# Substitutions in a nanobody against an ArsR family regulator

The target is an ArsR family transcriptional regulator from Actinomycetota.

Target sequence: MTTAIAALTDDHCRALAKVAERPRRHDRLVVDLSDDLPGAGATDRGAEALVWLDAHGLASGPSSALGVWQLTSRGRAMLGQVQSRVGGQ

Starting nanobody (VHH), numbered sequentially along the chain: QVQLVESGGGSVQAGGSLRLSCAASGTTLSNGLMGWFRQAPGKEREGVAALSVRDGSTYYADSVKGRFTVSLDNAKNTVYLQMNSLKPEDTALYYCAANRFSSRLTLNPRMYAYWGQGTQVTVSA

The predicted pose of the binder on its target:
Amino acid sequence: MTTAIAALTDDHCRALAKVAERPRRHDRLVVDLSDDLPGAGATDRGAEALVWLDAHGLASGPSSALGVWQLTSRGRAMLGQVQSRVGGQ
Amino acid sequence: QVQLVESGGGSVQAGGSLRLSCAASGTTLSNGLMGWFRQAPGKEREGVAALSVRDGSTYYADSVKGRFTVSLDNAKNTVYLQMNSLKPEDTALYYCAANRFSSRLTLNPRMYAYWGQGTQVTVSA
């Protein structure tokens, strides 16, 4: 499952960056990501973005209550591309 | 990663019963969600039932409450959907879906990362 940078929404990009910041359990990550998302429905949108990243092989969600979210190798590469695009202003 | 295989679909007369199975493999689901969804031709996919693997709690769409029961066999890593009192409007392609991490029970398909290929259920009047 390979995902092009053009398929990413702003929510996906923010979620990638939030996962990369530091290891966090799922509930904490949803709260922290939601605080960064503008507009209505931030909690639901944050959770949906994380599920999307897991489904597309960009992040790996924990399989236990004590586990943490991590970026995959593809997710780290994609984040670099996203940050280069933003930083290229 | 997680692979989901549905089975048990078929044709049945209204008022009949079917039991669908969804076998999960590739990773443990000890702390995730399992869900059943369905899609009739020309309609959007809709949630039917969800189950938390961790604690066995369940949630159902109003249209199936009292008729459908979702359950889990942890030893076989398999979730079931018992469908009783079937109606023609239950005709659809039924999908099993899952995620690997703790989440609130929900019938929102965007909250499910892994999907099966679907099994057809046809209910004749």

All structures and binding outcomes here are computational predictions, and none has been measured.

## Mutant 1: S30->Q

Binder S30, in CDR1, only grazes target S63. As a result of S30->Q, predicted affinity holds about level.

Q30 makes the same faint contact, so the longer polar side chain seems to find no new partner. The starting design remains the parent sequence, the best so far and the base for the next mutant.

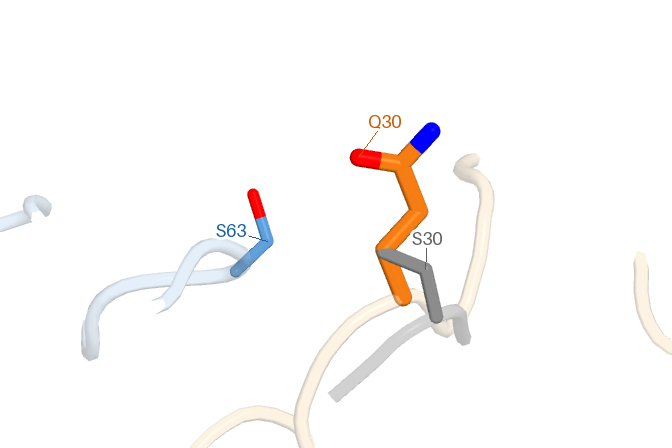
Binder S30->Q beside target S63, with the old side chain in gray, the new one in orange and the target in blue. Each close-up shows one of several predicted models, with close polar atoms joined by dashes; the text goes by what most predictions agree on, which may be fewer bonds.

## Mutant 2: R110->S

Binder R110, in CDR3, rests against target E48. With R110->S installed, the nanobody is predicted to be an inferior binder.

The mutant cannot be placed reliably on the target, so its contacts are unknown. Serine lacks both the reach and the positive charge of arginine, either of which could matter beside a glutamate. R110 stays.

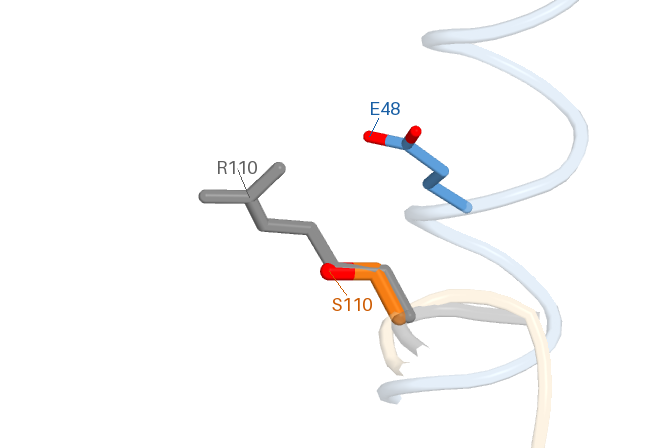
Binder R110->S with target E48.

## Mutant 3: Y114->Q

Binder Y114, in CDR3, lies against target D54 and hydrogen-bonds to it. Once Y114->Q is made, the binder is expected to grip the target far more tightly than the parent sequence does.

Q114 keeps the hydrogen bond without the ring's packing. Elsewhere, binder R100 trades a hydrogen bond to target S60 for one to S63, and binder A113 leaves target A55. A slimmer, flexible donor may satisfy the aspartate while letting the loop settle differently. Q114 is carried forward.

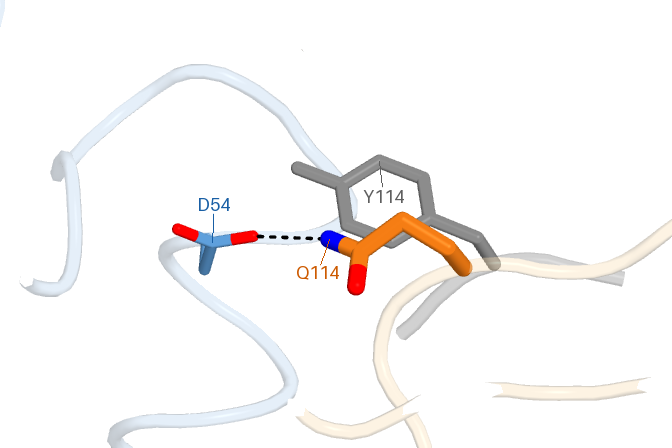
Binder Y114->Q with target D54.

## Mutant 4: M111->I and Y112->V

In the binder's CDR3, M111 sits against the helical target residues A47 and E48, and Y112 brushes target V51. As a variant of the parent sequence, the mutant carrying M111->I and Y112->V is predicted to be a far weaker binder.

No dependable bound arrangement emerges. Both new side chains are shorter and branch at the beta carbon, which could cost reach and alter the loop's shape. This pair alone cannot show how the loss divides between them. Neither is kept.

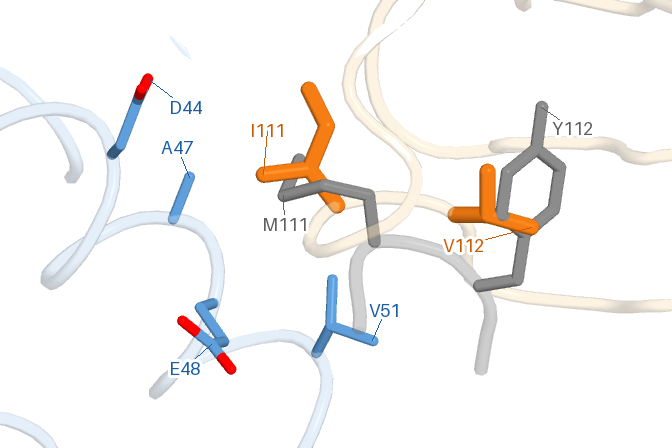
Binder M111->I and Y112->V with target D44, A47, E48 and V51.

## Mutant 5: F101->V and Q114->E

Binder F101, in CDR3, nestles among target H26, V51, D54, G61, P62 and W69, while binder Q114 hydrogen-bonds to D54. Under F101->V and Q114->E, modelled binding is far worse.

The complex is too uncertain to read contacts from. Valine probably underfills the space the ring occupies, and glutamate replaces a hydrogen-bond donor with a negative charge near an aspartate. Either could account for the loss, and both are dropped.

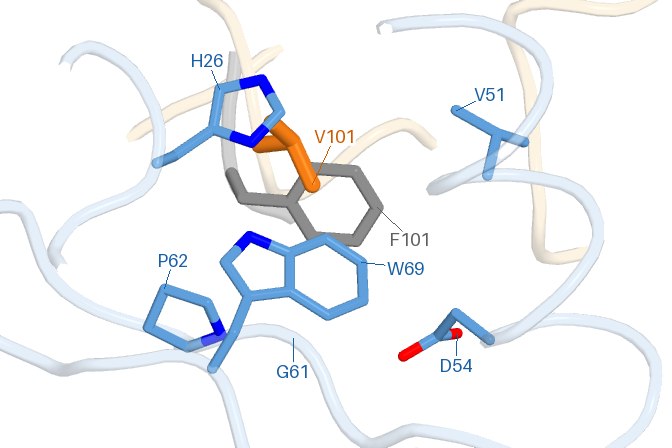
Binder F101->V, with the mutant laid onto the parent's pose, among target H26, V51, D54, G61, P62 and W69.

## Mutant 6: S30->Q

In the parent sequence that carries Q114, binder S30 lightly touches target S63 and S64. As a result of S30->Q, computed affinity is essentially unchanged.

Q30 skims the same target loop residues, again suggesting that this swap does little by itself at the edge of the interface. The parent sequence keeps S30.

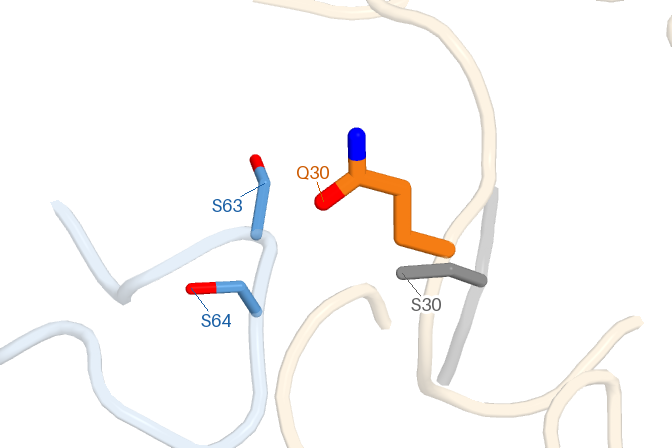
Binder S30->Q with target S63 and S64.

## Mutant 7: S102->L

Binder S102, next to F101 in CDR3, makes marginal contact with target H26. With S102->L installed, the nanobody is expected to prove a far inferior binder.

Its position on the target becomes uncertain. A bulky hydrocarbon may fit poorly where a small hydroxyl approaches the polar histidine ring, so a faint contact need not mean a position is free to vary. Leucine is not adopted.

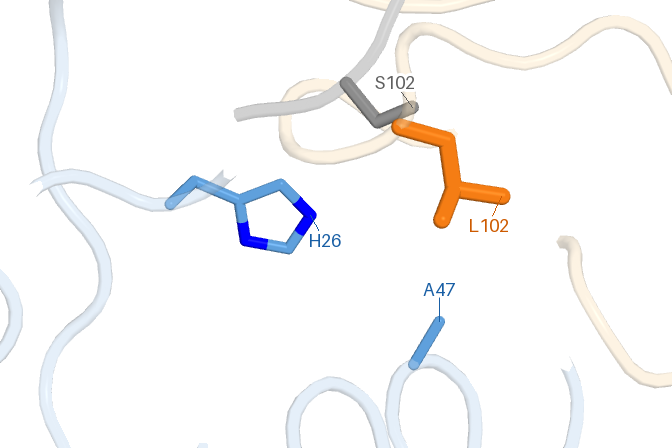
Binder S102->L with target H26 and A47.

## Mutant 8: N108->H and R110->Y

These binder CDR3 residues converge on target E48, N108 through a hydrogen bond and R110 through packing and a salt bridge. Once N108->H and R110->Y are made, the predicted grip is far looser than that of the parent sequence.

No trustworthy contacts can be assigned. Removing the positive charge is a plausible cause, in line with R110->S, but fitting rings around the glutamate may also be difficult. The effects are not separated, and the parent sequence stands.

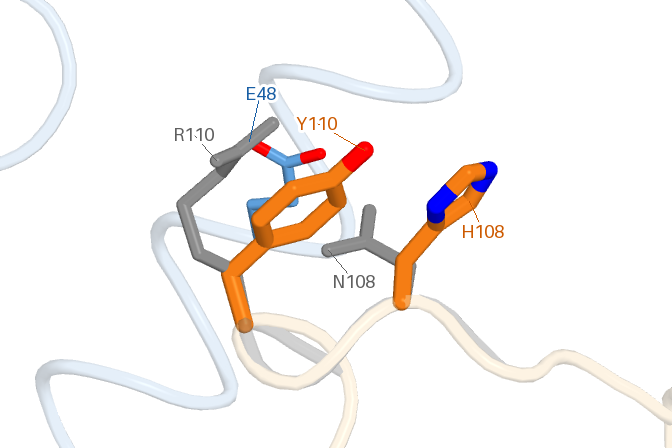
Binder N108->H and R110->Y near target E48, with the mutant laid onto the parent's pose.

## Mutant 9: S30->Q and L33->I

In the binder's CDR1, S30 grazes target S63 and S64, while L33 has no consistent contact with the target. The variant combining S30->Q and L33->I is predicted to be a stronger binder than the parent sequence.

Q30 keeps the same light contacts and I33 gains no steady partner, so the contacts do not explain the gain. Because S30->Q alone is neutral on this parent, the result points to L33->I, by itself or together with Q30, perhaps through packing within the nanobody. Both are carried forward.

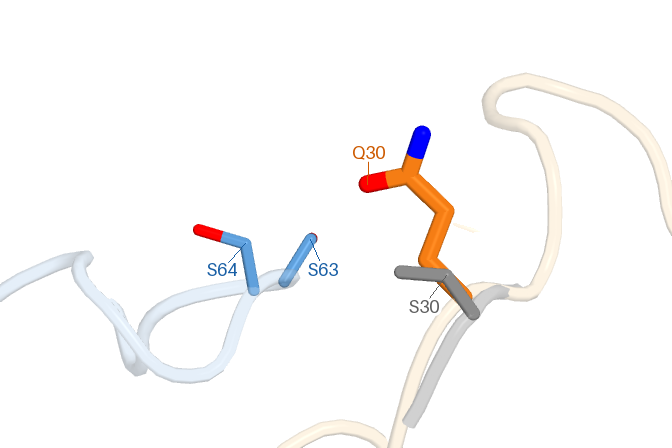
Binder S30->Q with target S63 and S64.

## Mutant 10: S102->L

With Q30 and I33 now in the binder, its S102 still only brushes target H26. Under S102->L, predicted binding is much worse.

As before, the mutant finds no well-defined placement. The repeat suggests that leucine's poor fit is local to CDR3 and is not relieved by the CDR1 substitutions. The parent sequence is unchanged.

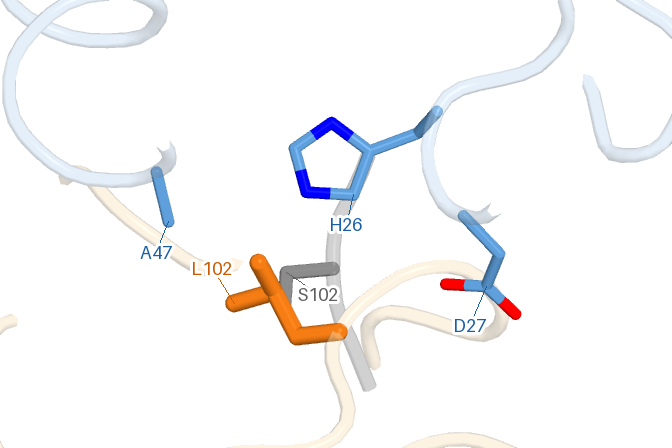
Binder S102->L with target H26, D27 and A47.

## Mutant 11: Y112->L

Binder Y112 has only a glancing contact with target V51. As a result of Y112->L, predicted affinity decreases.

L112 touches the valine just as lightly. Its neighbours shift, with binder M111 gaining contact with target D44 and binder A113 losing contact with target D54. The tyrosine may matter more for holding CDR3 in shape than for touching the target, and it is retained.

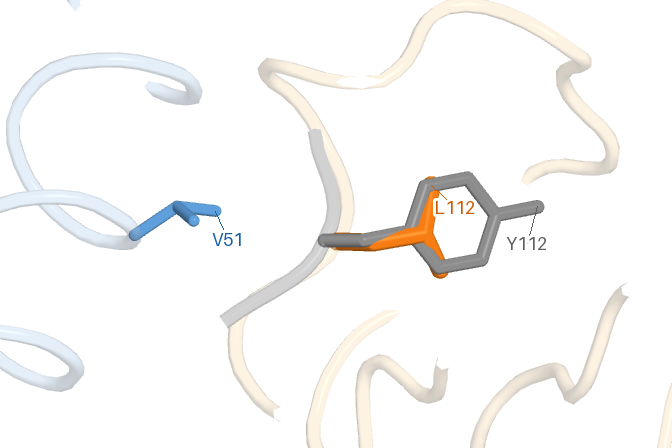
Binder Y112->L with target V51.

## Mutant 12: S102->D

Binder S102 sits just within reach of target H26. With S102->D installed, the nanobody is predicted to be a superior binder.

D102 presses against the histidine and hydrogen-bonds to it, although binder A113 loses its packing with target D54. A short carboxylate is a good acceptor for a histidine NH, and it would gain further attraction if the ring were protonated. That polar match could explain why aspartate suits a site where leucine does not. D102 enters the parent sequence.

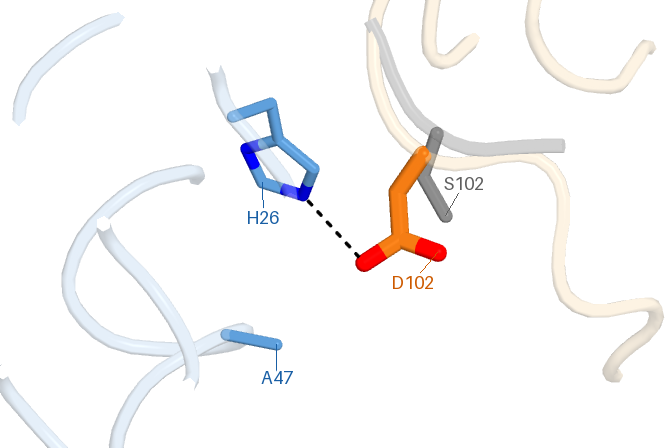
Binder S102->D with target H26 and A47.

## Mutant 13: D102->K and R104->K

Binder D102 lies against target H26 and hydrogen-bonds to it, while binder R104, also in CDR3, forms a salt bridge with target D44. Once D102->K and R104->K are made, the binder is expected to hold the target far more loosely than the parent sequence does.

The bound geometry is unresolved. K102 cannot accept a hydrogen bond as aspartate does, and K104 keeps its charge but loses arginine's flat guanidinium group, which pairs well with carboxylates. Either may contribute, and neither is kept.

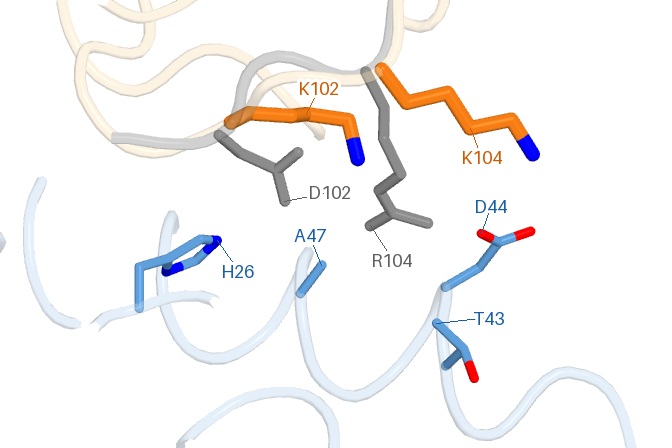
Binder D102->K and R104->K, with the mutant laid onto the parent's pose, near target H26, T43, D44 and A47.

## Mutant 14: D102->N

Binder D102 engages target H26 through packing and a hydrogen bond. As a variant of the parent sequence, D102->N is computed to be a far weaker binder.

N102 loses the hydrogen bond and only grazes the histidine. Asparagine is nearly the same size as aspartate, so the benefit of D102 probably comes from its charge and acceptor strength more than its shape. D102 stays.

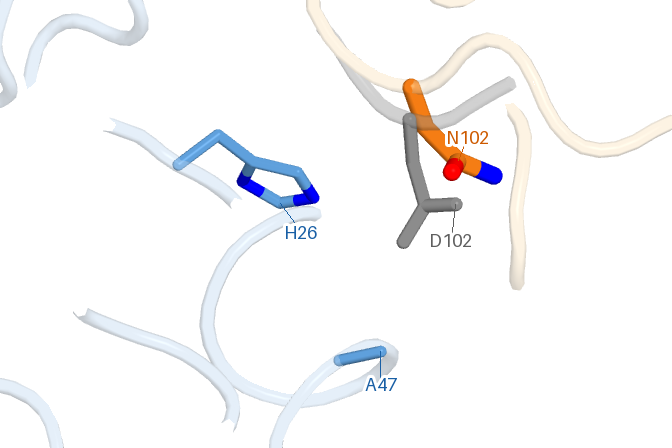
Binder D102->N with target H26 and A47.

## Mutant 15: N108->L

Binder N108 hydrogen-bonds to target E48. Under N108->L, binding is predicted to be far worse.

L108 makes no lasting target contact. Binder R100 also loses its hydrogen bonds to target S63 and the G61 backbone, and binder D102 loses its bond to target H26. New packing, of binder N31 against target S64 and binder A113 against target D54 and A55, does not compensate. A hydrophobic residue here may change how the whole of CDR3 sits. N108 is retained.

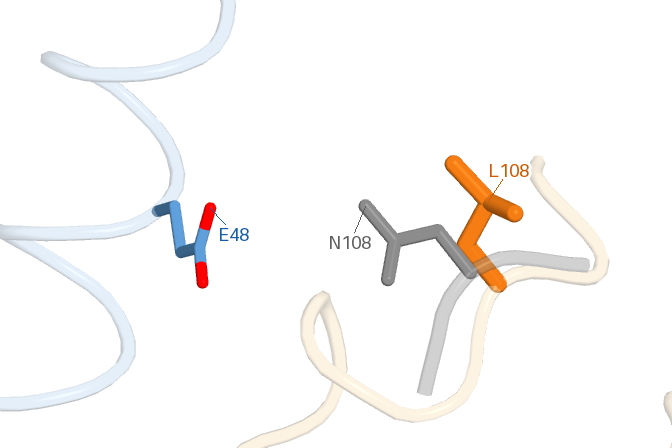
Binder N108->L with target E48.

## Mutant 16: Y112->V

Binder Y112 lies at the fringe of target V51. As a result of Y112->V, modelled affinity falls steeply.

The mutant has no reliable placement on the target. With leucine also unfavourable, the likely reading is that smaller aliphatic side chains cannot support the loop as tyrosine does. Valine could therefore be enough to explain mutant 4, leaving the effect of M111->I unknown. Y112 stays.

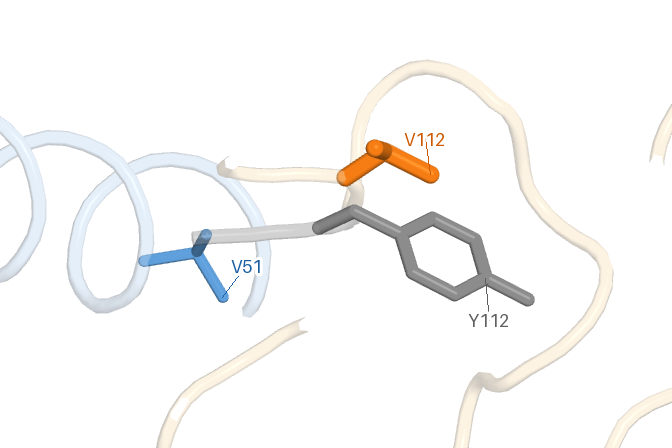
Binder Y112->V with target V51.

## Mutant 17: R100->Y and Y112->N

Binder R100, in CDR3, forms a salt bridge with target D54, hydrogen-bonds to the G61 backbone, and both bonds to and rests against S63. Binder Y112 skims target V51. With R100->Y and Y112->N installed, the nanobody is predicted to be a much poorer binder.

The new contacts cannot be established. Tyrosine is unlikely to reproduce arginine's charged network, but other replacements of Y112 are costly by themselves, so the loss cannot be assigned to position 100 alone. Both substitutions are discarded.

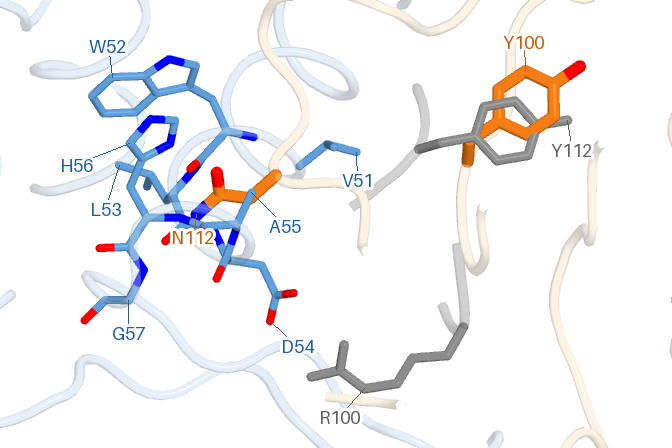
Binder R100->Y and Y112->N, with the mutant laid onto the parent's pose, beside target V51 through G57.

## Mutant 18: F101->I

Binder F101 is surrounded by target H26, V51, D54, G61, P62 and W69. Once F101->I is made, the expected grip is far looser than that of the parent sequence.

I101 still meets target H26, D54, G61 and W69 but no longer packs against V51 or P62. Binder D102 loses its bond and packing with target H26, and binder R100 its bond to target S63, while binder A113 gains contact with target A55. The broad aromatic ring probably both fills this site and positions its polar neighbours. F101 is kept.

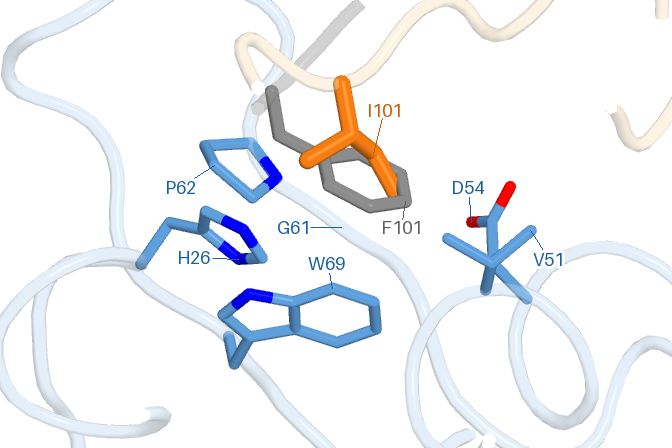
Binder F101->I among target H26, V51, D54, G61, P62 and W69.

## Mutant 19: N108->D

Binder N108 reaches target E48 through a hydrogen bond. As a variant of the parent sequence, N108->D is predicted to be about equally effective.

D108 loses that bond and puts a negative charge close to the glutamate. Binder N31 gains packing with target S64, and binder R100 loses its packing with target S63. These contacts do not explain why the like charges are tolerated. Set beside N108->L, the result suggests that a small polar side chain matters more than this particular bond. The parent sequence keeps N108.

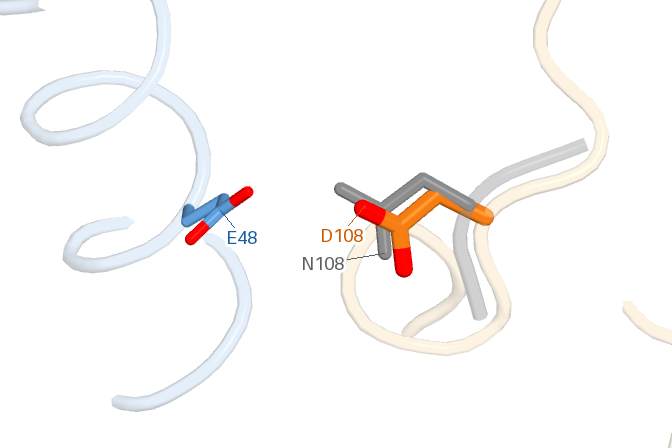
Binder N108->D with target E48.

## The best design

The best design is mutant 12, which carries S30->Q, L33->I, S102->D and Y114->Q. It is predicted to bind far better than the starting nanobody, and its interface is modelled with confidence.

Final sequence: QVQLVESGGGSVQAGGSLRLSCAASGTTLQNGIMGWFRQAPGKEREGVAALSVRDGSTYYADSVKGRFTVSLDNAKNTVYLQMNSLKPEDTALYYCAANRFDSRLTLNPRMYAQWGQGTQVTVSA

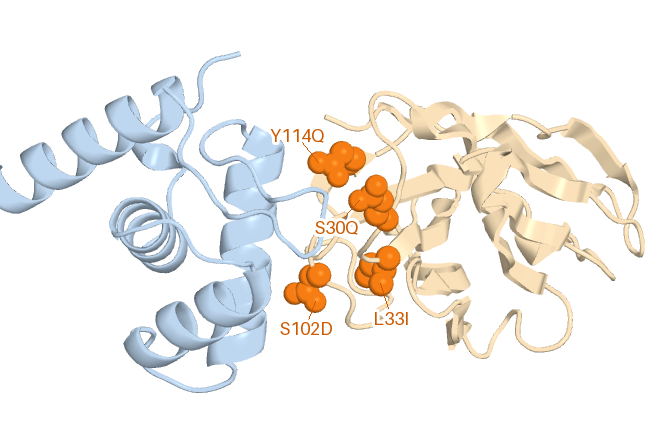
The whole final complex, with the target in pale blue, the binder in pale orange and the side chains that differ from the start as orange spheres.

## What this target wants from a binder

The predictions favor an interface carried by CDR3, with an aromatic centre and polar partners around it. Binder F101 fills the site lined by target H26, V51, D54, G61, P62 and W69. Beside it, position 102 does best with a short carboxylate facing target H26.

The target's acidic helical face is met by positive charges and hydrogen-bond donors. Binder R104 pairs with target D44, binder R110 with target E48, and binder R100 with target D54 as well as the loop at G61 and S63. Binder M111 adds packing across target A47, E48 and V51. Of these binder residues only R110 is substituted alone, so the case for the others rests mainly on their modelled contacts.

Elsewhere in the binder, the predictions favor glutamine over tyrosine at 114, a small polar residue at 108, and tyrosine at 112 despite its slight contact. In CDR1, I33 with Q30 is favored, while Q30 alone makes little difference.

The binder changes to avoid, on these predictions, are a smaller aliphatic residue at 101 or 112, leucine at 102 or 108, a neutral amide in place of D102, and shortening R110 to serine.